Editing a minibinder against a Streptomyces acetyltransferase

A histidine sits on a loop at the end of a target strand, where both a helix and a strand of the starting binder reach it. Its ring can pack against other side chains and also form hydrogen bonds. It belongs to a GNAT family N-acetyltransferase from Streptomyces, and the binder is a 93-residue miniprotein. All structures and outcomes here come from computation, and none from measured binding.

Target sequence, possibly one domain of the protein: MSFEPRTREQVAEVVSRSIASATATPRAEYQLAVVERKTGELIGSGRLATDPHQQRGATMGFVLHPDAWGVGYGLETVRLLLGLGFEELGLHRIWGARSPLNEASARTMAAAGMVEEGTVREHIFKAGRWRDSVVHAMLDSEWAAAPPQRA

Starting binder: MLSPFEQQVLIMFIKRDLKKLLKDLPKEESEEIQDEIASKVIGEYVNDPLNEFPKSVNIKNYELRLKEQGDDKVTYYLYKGDKYLGEIVFSNF

The two are predicted to dock like this:
């Protein structure tokens, strides 16, 4: 599968209205809508959220509708979130967490250059139970060493 | 803990599958049923203290019955009266 250059219209997002405006709050949160260009349909979203207790650090997350799995949109989304964080926001470390059962997310984050770091026990309360999360992360030096993904 | 934006994403995921299963209805009627079902599912989920999706949602003569809530996806069966129409499958945050 080849990865052709894409225009900015491939992922619709309104970054200029981010919640992280220059008000009194130190936290920044960016949300991306993932829209399939051919259909105009929303197929997913991404999130990048900084934490004032983690200097130059942020969490990321993404979801895609199951109909959109297996065609590379996950990797595109992760790369856009990492690019936003490292290139636009000057972050040092970006991390995300997944269900231990989510092998597709693991492969997507690895393909983007993120490194699996370990398990956070009983991290999320969901469906009446505590669930573990597996952490993947990337550093600004690792991003800087990677080839550019888009023009 | 879903933000308003994230709630809208899930609503749109549910409507995506509903649109396919309700394709034989007039567009306006189909969209109204999609909106009502999706809003009720997500509204009940976000207010649930155990973060569980509702077991059943009923709008007019349509029923969505929970088949399974997994770590990454949720599956419902859609019925119109006694007639099975298909599955709704969507990702969750």
């Amino acid at each position: 599968m080849s990865f052709e250059p894409r225009t900015r219209e491939q992922v619709a997002e309104v970054v200029s209205r981010s919640i992280a405006s220059a008000t009194a709050t130190p936290r920044a949160e960016y949300q991306l809508a993932v829209v399939e260009r051919k259909t105009g349909e929303l197929i997913g979203s991404g999130r990048l959220a900084t934490d004032p207790h983690q200097q130059r650090g942020a969490t990321m997350g993404f979801v895609l509708h199951p109909d959109a799995w297996g065609v590379g949109y996950g990797l595109e989304t992760v790369r856009l979130l990492l690019g936003l964080g490292f290139e636009e926001l000057g972050l040092h470390r970006i991390w995300g967490a997944r269900s231990p059962l989510n092998e597709a997310s693991a492969r997507t984050m690895a393909a983007a250059g993120m490194v699996e770091e370990g398990t956070v026990r009983e991290h999320i309360f969901k469906a009446g139970r505590w669930r573990d999360s597996v952490v993947h992360a990337m550093l600004d030096s690792e991003w800087a060493a990677a080839p550019p993904q888009r023009a | 803990m879903l933000s308003p934006f994230e709630q809208q994403v899930l609503i749109m995921f549910i409507k995506r599958d509903l649109k396919k299963l309700l394709k034989d209805l007039p567009k306006e009627e189909s969209e109204e049923i999609q909106d009502e079902i999706a809003s009720k599912v997500i509204g009940e989920y976000v207010n649930d203290p155990l973060n569980e999706f509702p077991k059943s949602v009923n709008i007019k003569n349509y029923e969505l019955r929970l088949k399974e809530q997994g770590d990454d996806k949720v599956t419902y069966y859609l019925y119109k009266g006694d007639k099975y129409l298909g599955e709704i499958v969507f990702s969750n945050f």

Each round edits the template, meaning the best design so far, and is judged against it. Edited residues always belong to the binder, and the residues they touch belong to the target.

Round 1 tries p.Phe13Asp/p.Asp71Ile. Phe13, on the first helix, packs against target Ile43, Gly44, Val63, Leu64 and that histidine, His65. Loop residue Asp71 hydrogen-bonds to target Ser99. The modelled interaction gets much weaker, and no reliable pose emerges. Putting charge on a largely nonpolar patch and removing a polar partner from Ser99 could each be costly.

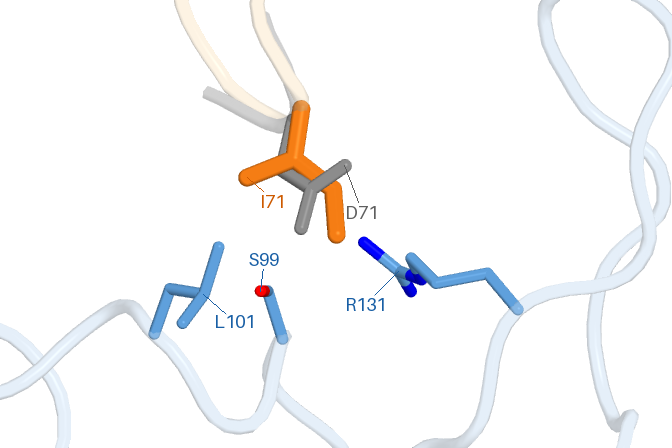
Edit p.Asp71Ile, overlaid on the earlier pose near target Ser99, Leu101 and Arg131, with the old side chain gray, the new orange and the target blue. Here and below, any dashes link polar atoms that lie close in one sampled model; a bond that most other predictions lack is treated as absent in the text.

Round 2 brings p.Arg16Lys/p.Gln69Trp. Helical Arg16 forms salt bridges with target Glu41 and Asp67, while strand residue Gln69 rests on target Ala127. The result is a weaker modelled interaction. Lys16 keeps only the Glu41 bridge, and the new tryptophan still touches Ala127. Binder residues 50 and 51 lose hydrogen bonds to the target backbone, so the bulky ring may disturb their loop.

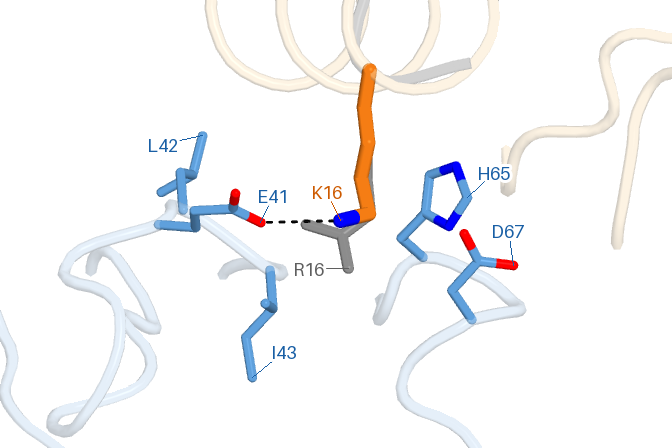
Edit p.Arg16Lys near target Glu41, His65 and Asp67.

In round 3, p.Arg16Glu/p.Val89Ser reverses the charge of that arginine and changes a strand valine that packs on target Pro66. The modelled interaction is essentially unchanged. Glu16 sits near the like charge of Glu41 but hydrogen-bonds to the backbone of target Leu42, and Ser89 retains a backbone bond to His65. Arg16's salt bridges therefore seem dispensable.

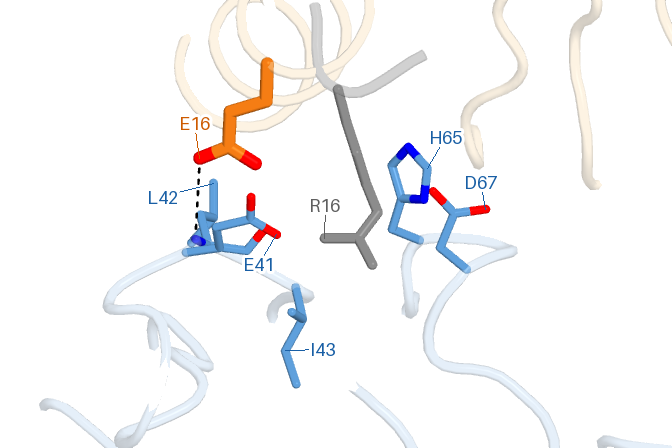
Edit p.Arg16Glu near target Glu41, Leu42 and Asp67.

Round 4 tests p.Val9Leu/p.Leu50Trp. Helical Val9 touches target Leu42 and Ser45; loop residue Leu50 packs on target Phe125 and makes backbone bonds to Ala127 and Gly128. The modelled interaction gets stronger, and this becomes the template. Trp50 gives up those bonds but packs against both Phe125 and Trp130, plausibly because its broad ring suits aromatic neighbours. Leu9 touches Leu42 and Gly44, while binder Phe13 loses some packing.

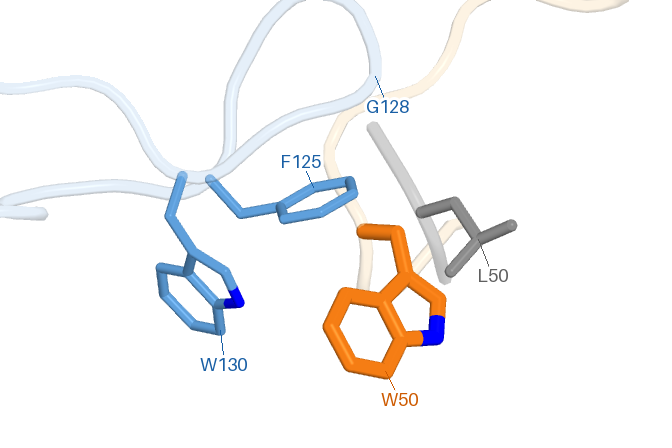
Edit p.Leu50Trp near target Phe125, Gly128 and Trp130.

Round 5 applies p.Lys73Gly/p.Phe93Arg. Strand residue Lys73 now packs on target Pro66, and the terminal Phe93 lies against target Val63. A far weaker modelled interaction follows, without a dependable pose. Glycine may loosen the strand, and arginine is a poor match for a nonpolar contact.

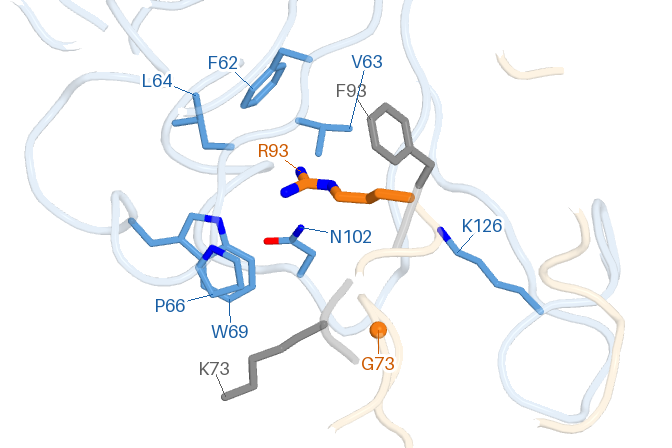
Edits p.Phe93Arg and p.Lys73Gly, overlaid on the earlier pose near target Val63, Pro66 and Lys126.

Round 6 makes p.Phe13Leu/p.Asp71Trp. In this template, Phe13 touches target Ile43 and His65, and Asp71 pairs with target Ser99 and Arg129. Again the modelled interaction is much weaker and the pose uncertain. Even a nonpolar replacement may not cover what the phenyl ring does, and tryptophan cannot supply a salt bridge. As in round 1, the two positions cannot be separated.

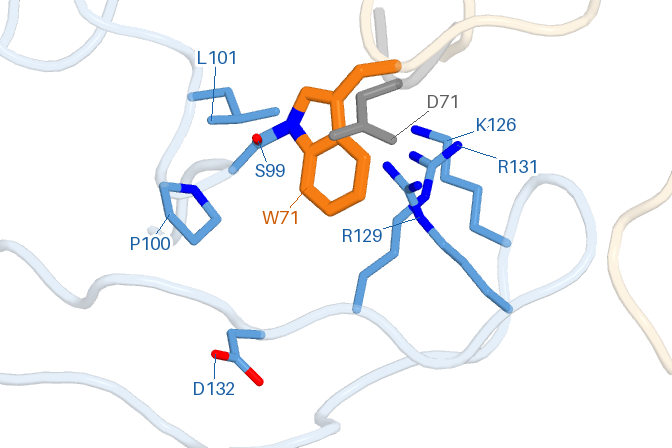
Edit p.Asp71Trp near target Ser99, Arg129 and Arg131.

For round 7, the edits are p.Leu9Val/p.Lys73Leu, affecting contacts with target Leu42 and Gly44, and with Pro66, respectively. They strengthen the modelled interaction and are carried forward. Leu73 packs on target Trp69, a natural partner for a nonpolar side chain. With Val9 restored and touching Leu42, binder Phe13 regains Gly44 and Val63, hinting that Leu9 crowds it.

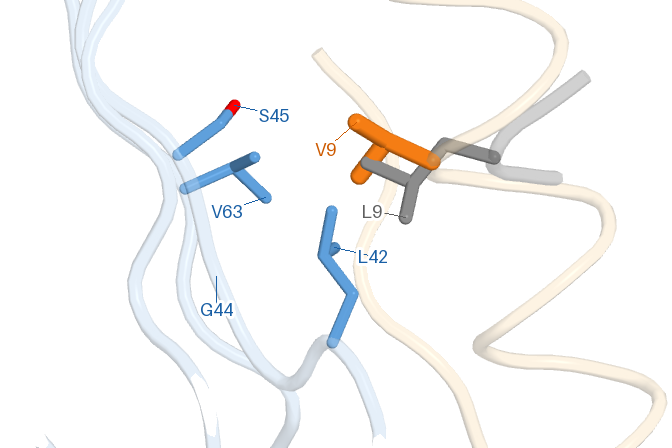
Edit p.Leu9Val near target Leu42, Gly44 and Val63.

Round 8 introduces p.Phe13Val/p.Gln69Glu, changing the ring that spans five target residues and the glutamine on Ala127. The modelled interaction weakens sharply. Val13 reaches only His65, whereas Glu69 still touches Ala127. Lost coverage at position 13 is the likelier cause, although the added charge may contribute.

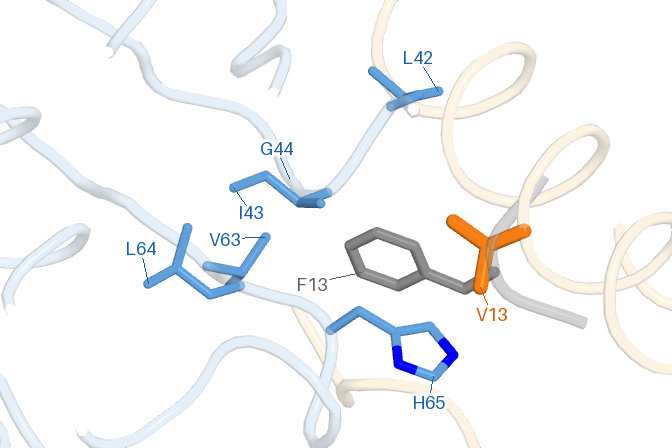
Edit p.Phe13Val near target Ile43, Val63 and His65.

Round 9 combines p.Ser3Asn/p.Phe5Leu/p.Leu73Arg. Loop residue Ser3 hydrogen-bonds to target Gln31, helical Phe5 packs on Gln31, Leu42 and Ser45, and Leu73 meets target Trp69. The modelled interaction ends up much weaker. Asn3 bonds to target Glu29 instead, Leu5 keeps only Gln31, and Arg73 finds no lasting partner. Reduced packing at two sites probably accounts for the drop.

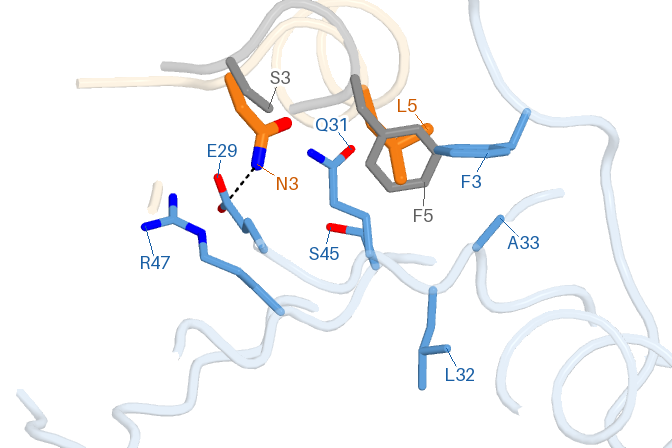
Edits p.Phe5Leu and p.Ser3Asn near target Glu29, Gln31 and Ser45.

Round 10 examines p.Glu6Trp/p.Asp17Ser/p.Asp72Lys. On the helix, Glu6 forms a salt bridge with target Arg47 and Asp17 hydrogen-bonds to His65; loop residue Asp72 bonds to target Asn102. Together the edits greatly weaken the modelled interaction. Trp6 packs along target Ser45 to Arg47 and on Val63, Ser17 keeps its bond, and Lys72 merely touches Asn102. The new packing apparently fails to offset the lost polar pairings.

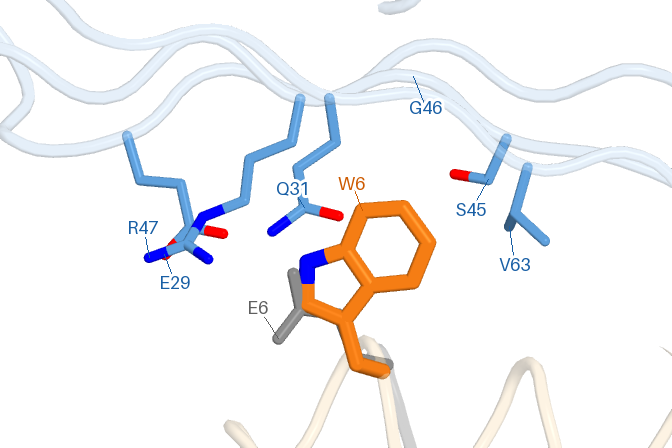
Edit p.Glu6Trp near target Ser45, Arg47 and Val63.

Round 11 takes p.Leu73Tyr/p.Phe93Ser, replacing the side chains on target Trp69 and Val63. The modelled interaction is far weaker. Tyr73 holds no consistent contact, and Ser93 only grazes target Phe62 and Lys126. Serine is probably too small to cover the valine, and an aromatic ring at 73 does not guarantee contact with the tryptophan.

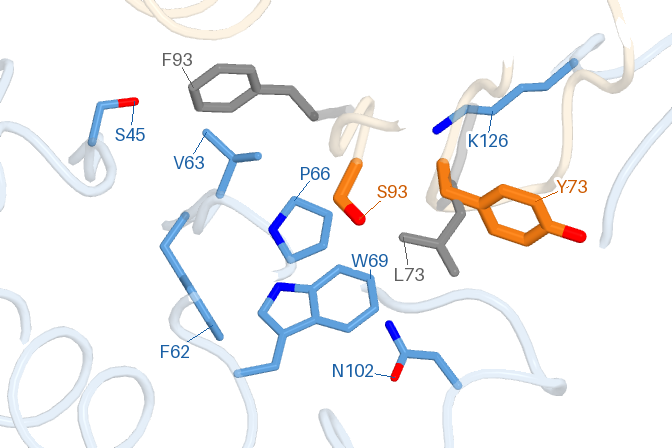
Edits p.Phe93Ser and p.Leu73Tyr near target Val63, Trp69 and Lys126.

Round 12 uses p.Asp17Ser/p.Asn51Asp/p.Glu63Thr. Asp17 bonds to His65 but lies near the like charge of target Asp67. Loop residue Asn51 bonds to the backbone of target Phe125, and strand residue Glu63 has no regular partner. A stronger modelled interaction makes this the new template. Ser17 preserves the His65 bond without the repulsion, Asp51 packs on target Lys126 and bonds to the Ala127 backbone, and Thr63 stays out of steady contact. Charge relief and a better-seated loop may both help, even as binder Glu6 loses its salt bridge.

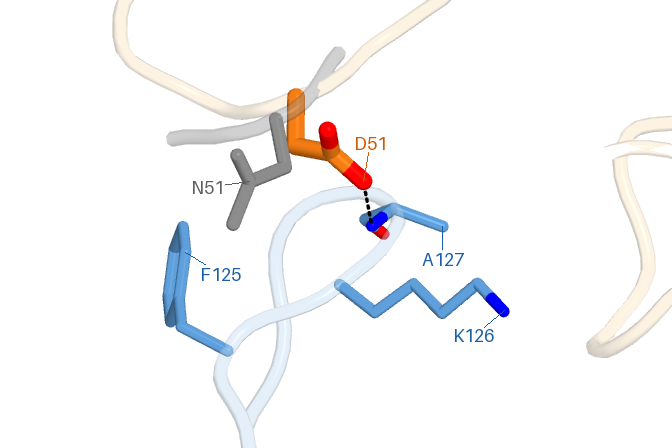
Edit p.Asn51Asp near target Phe125, Lys126 and Ala127.

In round 13 come p.Phe5Leu/p.Asp72Gly/p.Phe90Gln. Phe5 now covers target Gln31, Ala33 and Ser45, Asp72 bonds to Asn102, and strand residue Phe90 brushes His65 and Pro66. The modelled interaction becomes much weaker, with no trustworthy pose. The edits at 5 and 72 echo earlier losses, and Phe90 might also support the binder's own fold.

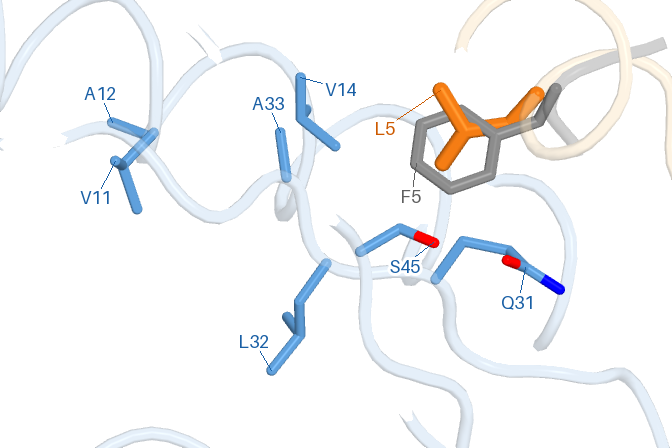
Edit p.Phe5Leu near target Gln31, Ala33 and Ser45.

Round 14 tries p.Ser17Thr/p.Ser91Tyr. Ser17 bonds to target His65, and strand residue Ser91 to the backbone of target Leu64. Here the modelled interaction gets much weaker. Thr17 keeps its bond, while Tyr91 trades the backbone bond for packing on target Val63 and Trp69 and a bond to Asn102. Binder Asp51 and Leu73 lose contacts, suggesting that the large ring displaces other parts of the interface.

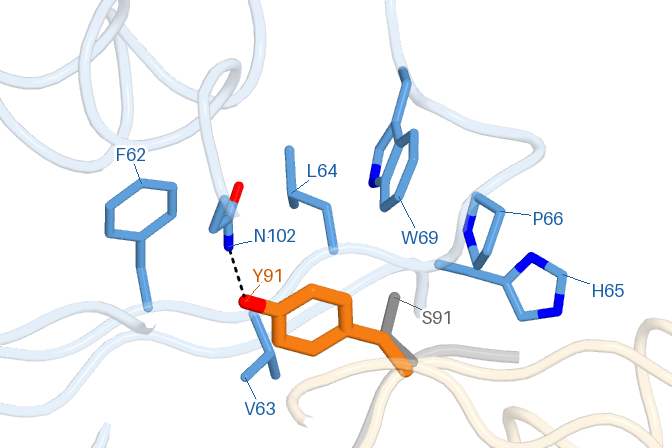
Edit p.Ser91Tyr near target Leu64, Trp69 and Asn102.

Round 15 tests p.Lys19Leu/p.Phe93Trp. Helical Lys19 forms a salt bridge with target Glu41, and Phe93 packs on Val63. The modelled interaction comes out weaker. Leu19 has no stable contact, while Trp93 spreads onto target Ser45, Gly46, Arg47 and Phe62. Binder Phe5 and Asp51 lose contacts, so crowding or the missing bridge may outweigh the wider footprint.

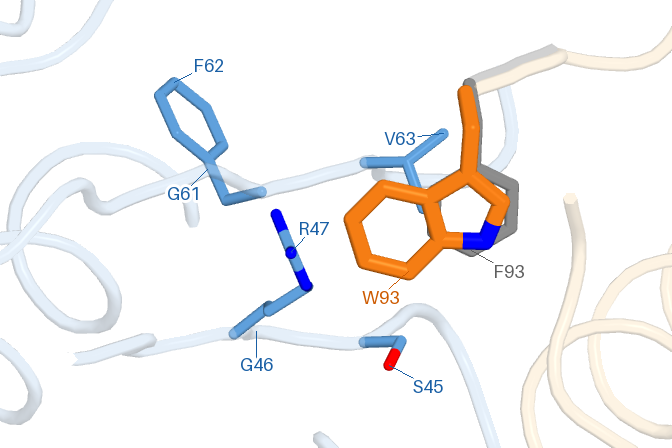
Edit p.Phe93Trp near target Ser45, Arg47, Phe62 and Val63.

Round 16 applies p.Arg16Asn/p.Asp51Tyr. Arg16 now bridges to target Glu36, Glu41 and Asp67, and Asp51 engages target Lys126 and Ala127. The change leaves the modelled interaction much weaker. Asn16 manages a hydrogen bond to Glu41, Tyr51 scarcely reaches Ala127, and binder Trp50 loses a backbone bond to Gly128. Since round 3 tolerates losing the arginine, the disturbed loop is the likelier cause.

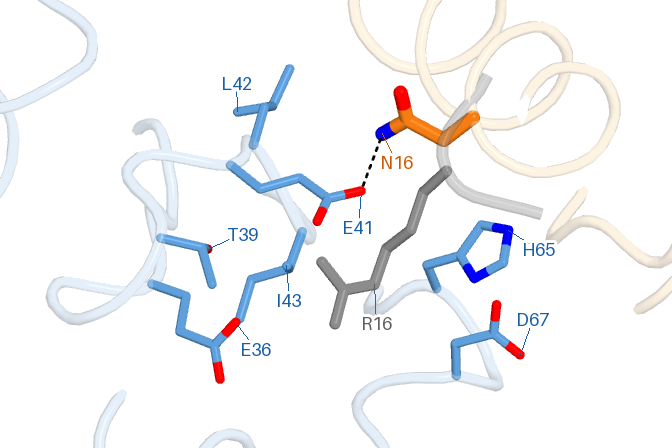
Edit p.Arg16Asn near target Glu36, Glu41 and Asp67.

The best design is the template from round 12, carrying p.Asp17Ser/p.Leu50Trp/p.Asn51Asp/p.Glu63Thr/p.Lys73Leu. Its interface is confidently predicted, and its modelled interaction is far stronger than that of the starting binder.

Final binder: MLSPFEQQVLIMFIKRSLKKLLKDLPKEESEEIQDEIASKVIGEYVNDPWDEFPKSVNIKNYTLRLKEQGDDLVTYYLYKGDKYLGEIVFSNF

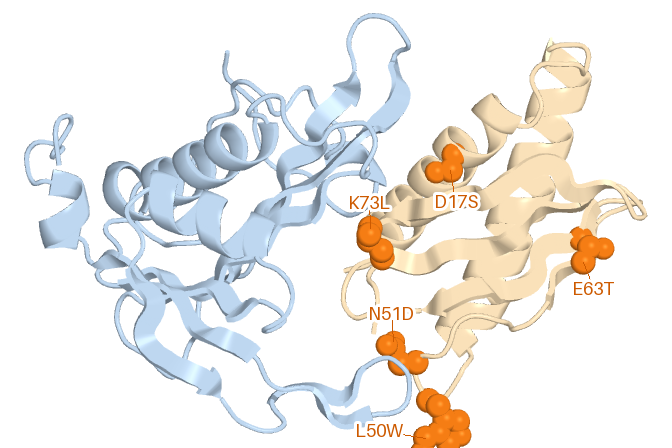
The final complex, with the target pale blue, the binder pale orange and side chains that differ from the start as orange spheres.

Every round changes several residues, so preferences at single positions remain inferences. The predictions favor three binder phenylalanines along the target's strands: Phe5 over Gln31, Ala33 and Ser45, Phe13 across Leu42 to Gly44 and Val63 to His65, and Phe93 on Val63. They also favor tryptophan at 50 against target Phe125, leucine at 73 against target Pro66 and Trp69, and a compact valine at 9.

For polar contacts, the predictions favor short side chains: Ser17 on target His65, Ser91 on the Leu64 backbone, Asp51 at Lys126 and Ala127, Asp71 at Ser99 and Arg129, and Asp72 on Asn102. Binder Arg16, Lys19 and Lys20 complement the acidic patch around target Glu41 and Asp67, though position 16 appears to have some latitude. The predictions argue against shrinking or charging the three phenylalanines, and against bulky rings at 51, 71 or 91, where small polar groups already have partners.